Interviewer: Which surface of the target, the bacterial regulatory protein RecX, does the binder cover?

Designer: A helix near the N-terminus, its flanking loops, and a patch from further along the chain. The structures and binding effects here are all computational predictions, not measurements.

Interviewer: The target sequence is MNAKRPLSLKVRALQWLSQREHSRSELRQRLLRLAAAPHAAPRGHAVSEADAELEPATDNQDLAADEPVDHAAEVDAMLDWLQAHRYLSDARFIESRVQVRAQRFGNARIEGELRQHGVDLDATTRQQLRDTELDRARALWQRKYGTAAPDSAGRMKQMRFLAGRGFSSEVVRKVVKGDDGA

The starting binder is QDDDDDDDDDEEEEELIELLKSMSKRLFDFVKRYKDSGGGYRSRNRIRRYLALFIVLYKEYLQ

The two are predicted to dock like this:
Amino acid sequence: MNAKRPLSLKVRALQWLSQREHSRSELRQRLLRLAAAPHAAPRGHAVSEADAELEPATDNQDLAADEPVDHAAEVDAMLDWLQAHRYLSDARFIESRVQVRAQRFGNARIEGELRQHGVDLDATTRQQLRDTELDRARALWQRKYGTAAPDSAGRMKQMRFLAGRGFSSEVVRKVVKGDDGA
Amino acid sequence: QDDDDDDDDDEEEEELIELLKSMSKRLFDFVKRYKDSGGGYRSRNRIRRYLALFIVLYKEYLQ
Repeated sequence: MNAKRPLSLKVRALQWLSQREHSRSELRQRLLRLAAAPHAAPRGHAVSEADAELEPATDNQDLAADEPVDHAAEVDAMLDWLQAHRYLSDARFIESRVQVRAQRFGNARIEGELRQHGVDLDATTRQQLRDTELDRARALWQRKYGTAAPDSAGRMKQMRFLAGRGFSSEVVRKVVKGDDGA
Repeated sequence: QDDDDDDDDDEEEEELIELLKSMSKRLFDFVKRYKDSGGGYRSRNRIRRYLALFIVLYKEYLQ
């Protein structure tokens, strides 16, 4: 089976967007990486900065492109097209990521992740996350442990787990010690 | 004779047909899930993005 022509960047972008929402910055990085190394398959979900070896084109002789065009301009035009047609949306990305992450992470981790994508929560969503952080931490604790720690060392371990997930120290103490004293 | 060029076109068309069949099968799965879920907007947005993929493939590979 011969692939006579590689799939265009636009097709690849739409394939990725069909699987999940993306931020503009995330999709830009994936497209630039693909444009720089069209022979290498994208290395999946761990595409962030991993020392994933960008396979340099092992041969310069595919002859389809003796000199690479300005990939940044092409990619940015494509991102503009995707946004204009509403196939790409930072707002939907934020909504989707918050929905997924809020089940397992505290507010500090969620906000930090979004800042890495160059986006921020609006005031309404930020307030909702603040108002729900305790309940979300309690639900995670229930799924992970489900029972009070037997001693002080056990409580400290549970507190470190929740703190590592980015829940505030006040929330962590309320969940692990069992007091609802607001 | 220059029928060799026609054979290459036939093979390329067959590869495109197989791709479209595979994509159609996934589209039916998304539509079924959308219908089964009562039409949530998340399912609708996924279908819309997948249809855009069909349109782009048609324009870029059939023109």

What does it touch?

Designer: It has no reliable pose, so none of its residues has contacts we can trust.

Interviewer: Take L57M/E60I/Y61L, in the binder's second helix. Is this candidate better, worse or the same?

Designer: Worse, by prediction. It remains unplaced, so contacts offer no explanation.

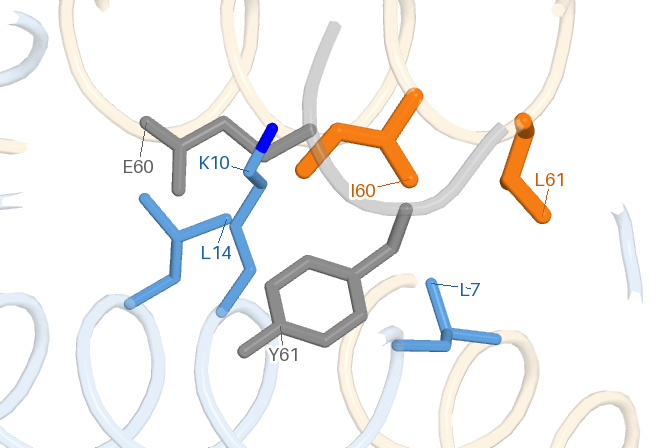
E60I/Y61L near target L7, K10 and L14, with old side chains gray, new ones orange and target residues blue. In every panel, a dashed line is a polar contact in that particular model; the text follows the consensus of the predictions, so the two can differ.

Interviewer: Which way does binding move with L19V, in the first helix?

Designer: Downward, in the model. The smaller side chain brings no settled pose.

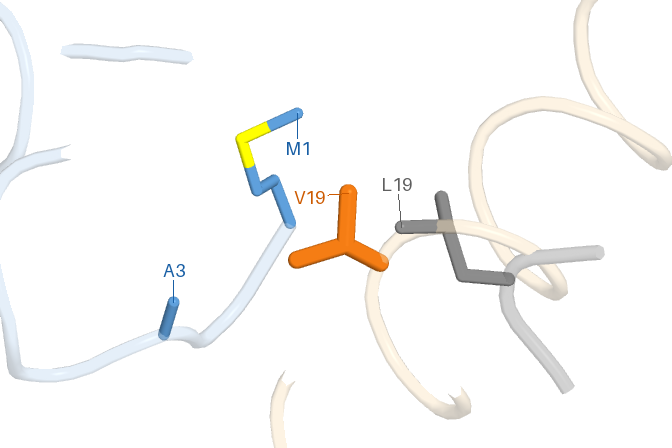
L19V with target M1 and A3.

Interviewer: Would you expect E60G to destabilise the complex?

Designer: Yes, it is likely destabilised. Glycine can weaken helices, though without a pose that is a guess.

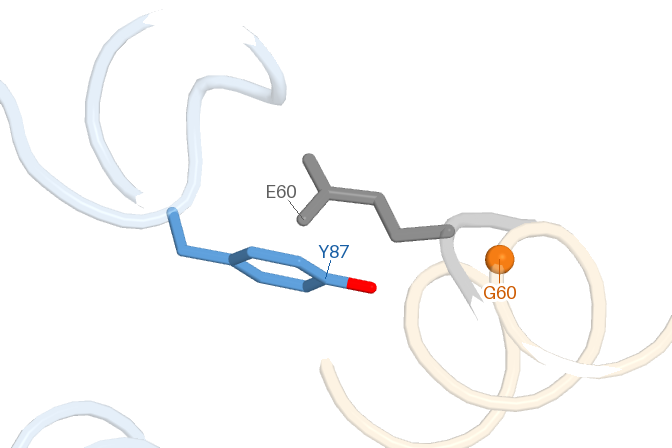
E60G with target Y87.

Interviewer: Does the binder attach better after A52S, in the second helix?

Designer: No, it is predicted to attach less well, its placement still uncertain.

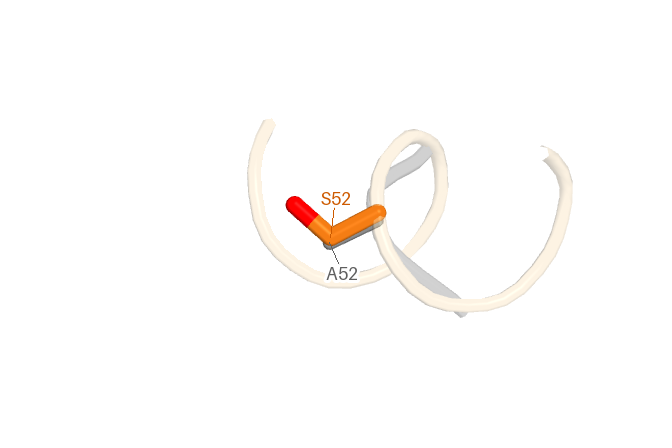
A52S, with no target residue close enough to draw.

Interviewer: How does E15T/Y41D/R48L/A52K, spanning both helices, compare?

Designer: About the same, computationally. The charges are rearranged, but no dependable interface appears.

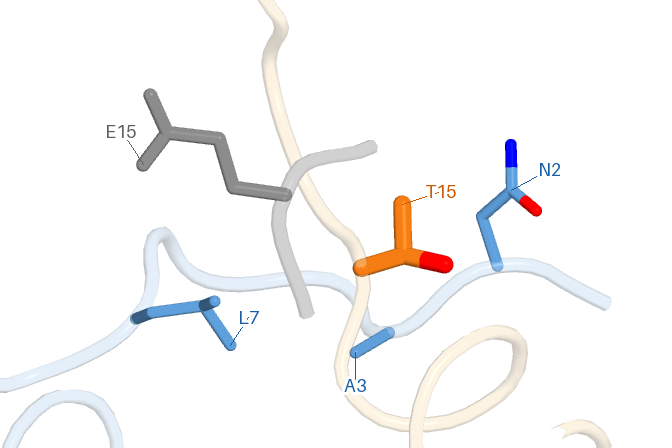
E15T with target N2, A3 and L7.

Interviewer: Where does Y41F/R42K/R48E/E60D take binding?

Designer: Downward, as modelled. Three conservative edits and a charge reversal leave the pose unresolved.

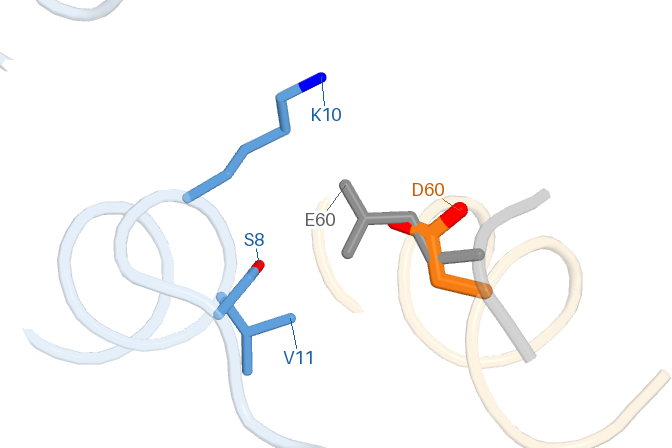
E60D with target S8, K10 and V11.

Interviewer: Would E15R/Y61F destabilise the complex?

Designer: Probably, yes. It reverses a charge and removes a hydroxyl, with no trustworthy contacts to interpret.

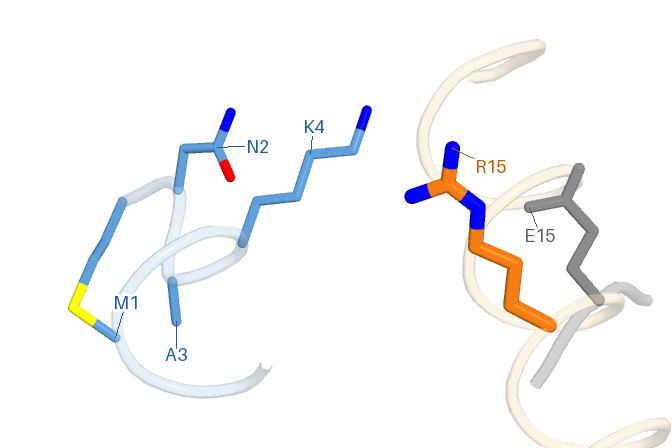
E15R with target M1, N2, A3 and K4.

Interviewer: Is attachment better after E15V/E60Y?

Designer: No, it is predicted to be weaker. Replacing both acids leaves the binder unplaced.

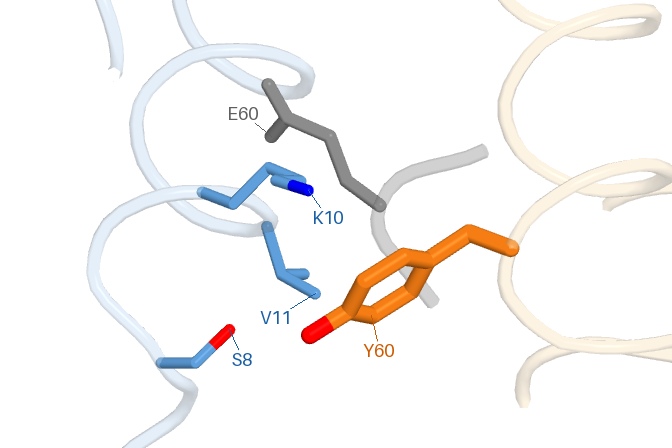
E60Y with target S8, K10 and V11.

Interviewer: Is L53F, in the second helix, better, worse or the same?

Designer: About the same, by prediction. The aromatic ring does not settle the pose.

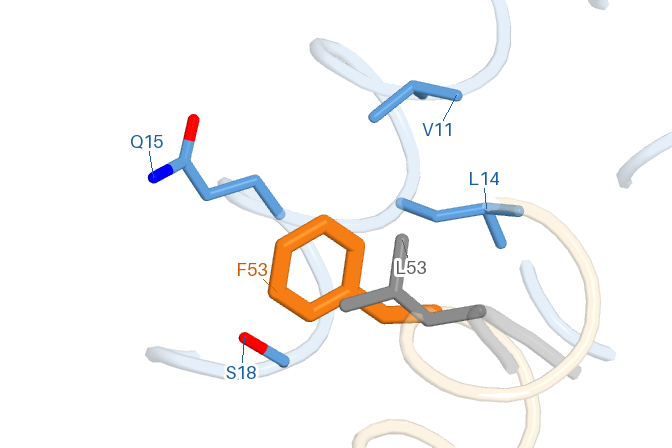
L53F with target V11, L14, Q15 and S18.

Interviewer: Which direction does binding move with E15S/A52I/Y61R?

Designer: Downward in the model, for no clear structural reason.

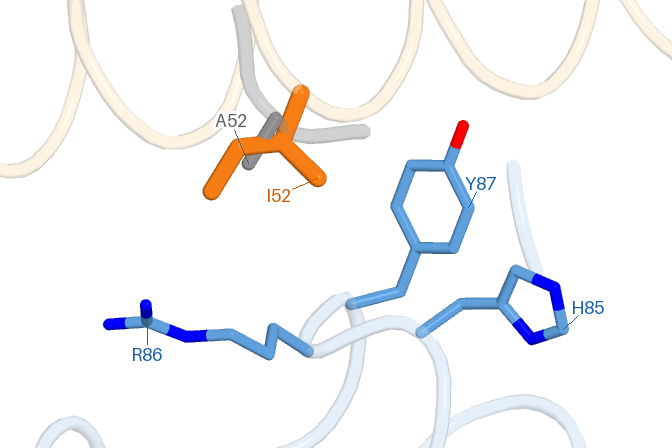
A52I with target H85, R86 and Y87.

Interviewer: Do you expect E15N/L57F/E60K to destabilise the complex?

Designer: Yes, again without a credible pose. The starting design remains the incumbent.

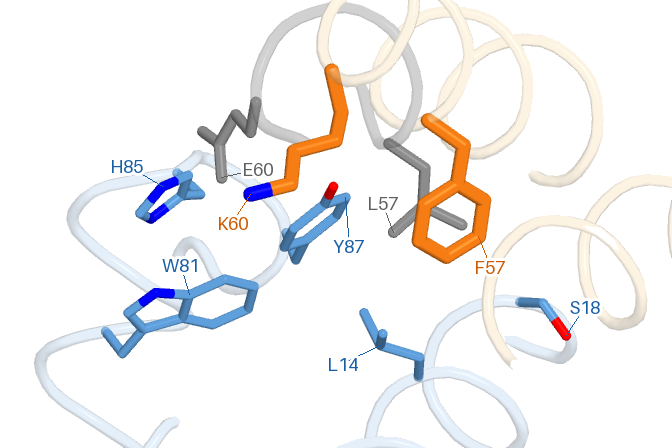
L57F/E60K with target L14, S18, W81, H85 and Y87.

Interviewer: K21I/Y50L/L53M edits both helices, at positions with no established contacts. Does it attach better?

Designer: Yes, far better by prediction, and it becomes the incumbent. A defined pose appears: binder M53 rests against target L14, L17, S18 and Y87, and binder L50 against S18. I21 has no consistent target contact. Flexible methionine plausibly fits this largely nonpolar patch where phenylalanine did not help, but the credit cannot be divided among the edits.

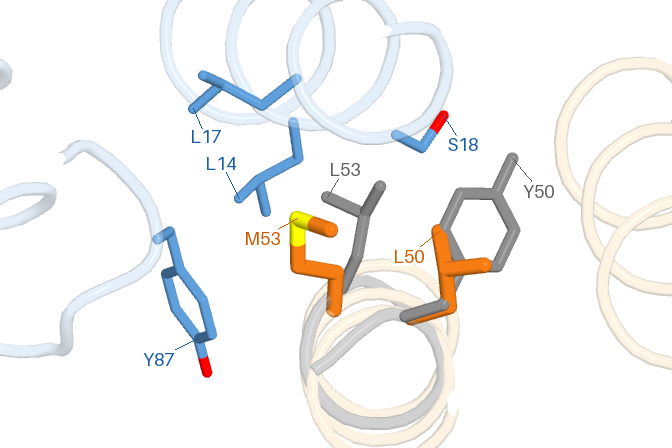
Y50L/L53M with target L14, L17, S18 and Y87.

Interviewer: Binder L57 now touches target V11 and L14. How does L57V compare with the incumbent?

Designer: Better, as computed, and it is kept. V57 touches only L14, so a compact side chain may let the helices seat more comfortably. The methionine and phenylalanine tried earlier came with other edits and no pose, so they say little about size.

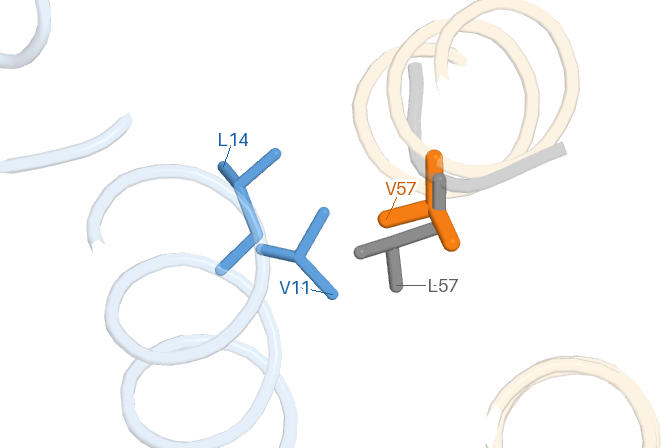
L57V with target V11 and L14.

Interviewer: Binder L19 lies against target Q15, and binder V56 against L14 and W81. Which way does L19V/V56E move binding?

Designer: Upward, by prediction, and both edits carry forward. V19 still meets Q15. E56 retains L14 and W81, reaches Y87 and forms a salt bridge with target K10. Elsewhere, binder D8 gains target A3, while binder R26 and R42 lose their packing on Q19 and E95. The new charge pairing is a plausible cause, but V56E is not isolated, and L19V's earlier loss came in an unplaced binder.

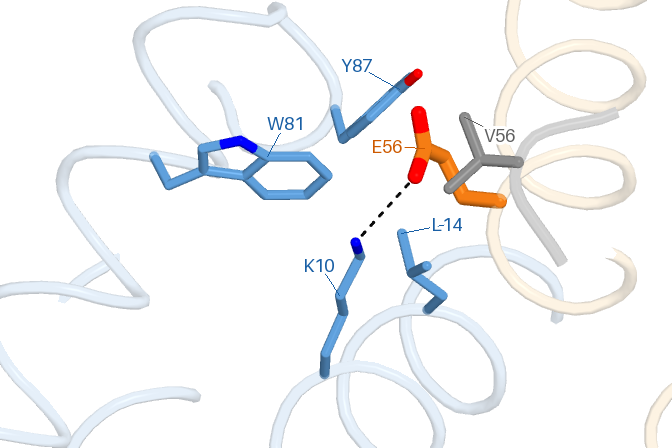
V56E with target K10, L14, W81 and Y87.

Interviewer: With binder V19 against target Q15, would V19H destabilise the complex?

Designer: Yes, the predicted loss is large. Yet H19 touches L7, V11 and Q15, and hydrogen-bonds to Q15. Binder E60 also gains a salt bridge with K10, and D8 moves from A3 to K4. These contacts don't explain the drop. Perhaps a polar ring is costly to bury beside nonpolar L7 and V11. Valine stays.

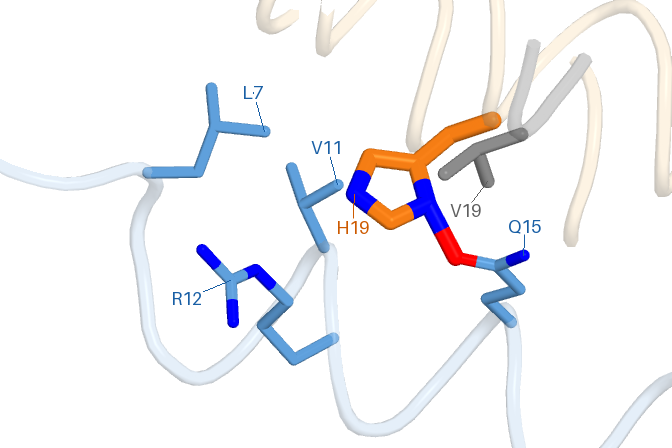
V19H with target L7, V11, R12 and Q15.

Interviewer: Binder D8 touches target A3, while binder E60 hydrogen-bonds to S8 and leans on V11. Does D8E/E60L attach better?

Designer: No, about as before in the model, so the incumbent stands. E8 only grazes target R5, and L60 just brushes S8, K10 and V11. Binder V19 gains packing on V11, and R26 on Q19, which may offset the lost hydrogen bond.

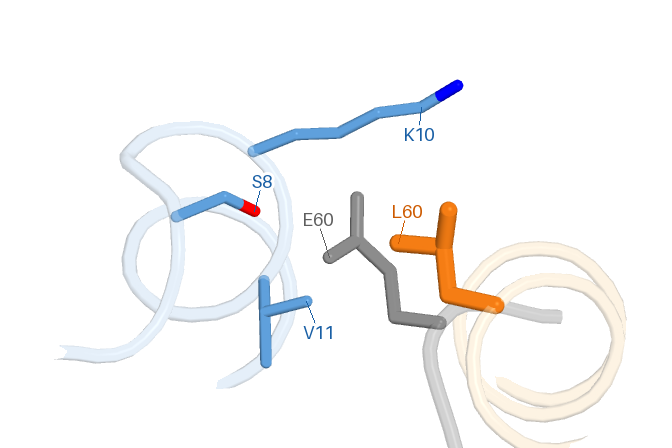
E60L with target S8, K10 and V11.

Interviewer: Binder E12 touches target R5, and binder L16 touches L7 and V11. Binder R26 hydrogen-bonds to the backbone of S18 and Q19, and R42 forms a salt bridge with E95. Is E12D/L16W/R26N/R42K better, worse or the same?

Designer: Better, by prediction, and it takes over as the incumbent. The pose shifts. W16 keeps L7 and V11 and adds a hydrogen bond to target R5's backbone, while D12 meets K4. N26 hydrogen-bonds to S18 and packs against S18 and Q19. K42 keeps the E95 salt bridge and adds packing there.

Binder V19 gains L7, and M23 gains L14 and Q15, while D8 loses A3 and R49 loses Y87. Tryptophan offers both a broad nonpolar face and a hydrogen-bond donor, which may suit this loop, but any of the four edits could contribute.

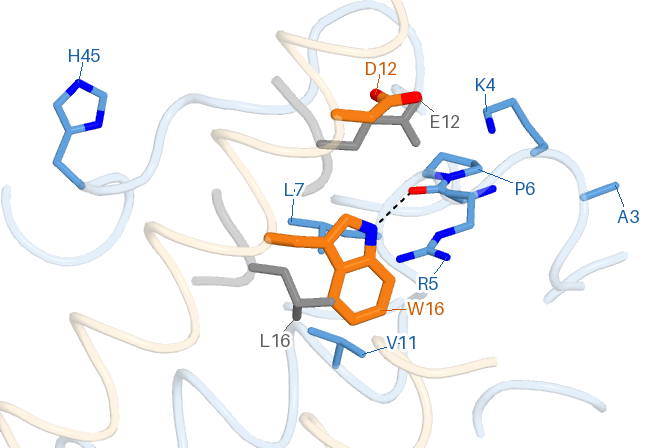
E12D/L16W with target K4, R5, P6, L7 and V11.

Interviewer: Which design is best overall?

Designer: That one, with a confidently modelled interface and far better predicted binding than the start. It combines K21I/Y50L/L53M, L57V, L19V/V56E and E12D/L16W/R26N/R42K.

Its sequence is QDDDDDDDDDEDEEEWIEVLISMSKNLFDFVKRYKDSGGGYKSRNRIRRLLAMFIEVYKEYLQ

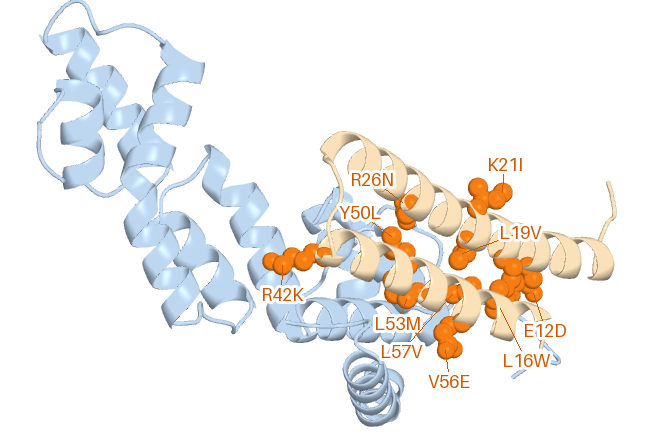
The whole final complex, with the target pale blue, the binder pale orange and side chains that differ from the start as orange spheres.

Interviewer: What does this target want from a binder?

Designer: The predictions favor a nonpolar centre over target L7, V11, L14, L17 and Y87. The binder supplies flexible methionines at 23 and 53, compact valines at 19 and 57, and a tryptophan at 16 that also bonds to the target's backbone. Beside them, binder L50 and polar N26 meet target S18.

Around that centre, they favor complementary charges. Binder E56 and E60 pair with target K10, binder E15 with R12, binder K42 with E95, and binder R49 with E21, although R49 also sits near the like charge of target R92. Most of these preferences come from grouped edits or the final pose, and E60 appears replaceable, at least alongside D8E.

The clearest thing to avoid is histidine at binder position 19, and valine is favored over leucine at 57. At both positions, the side chain touching more of the target gives the poorer predicted binding.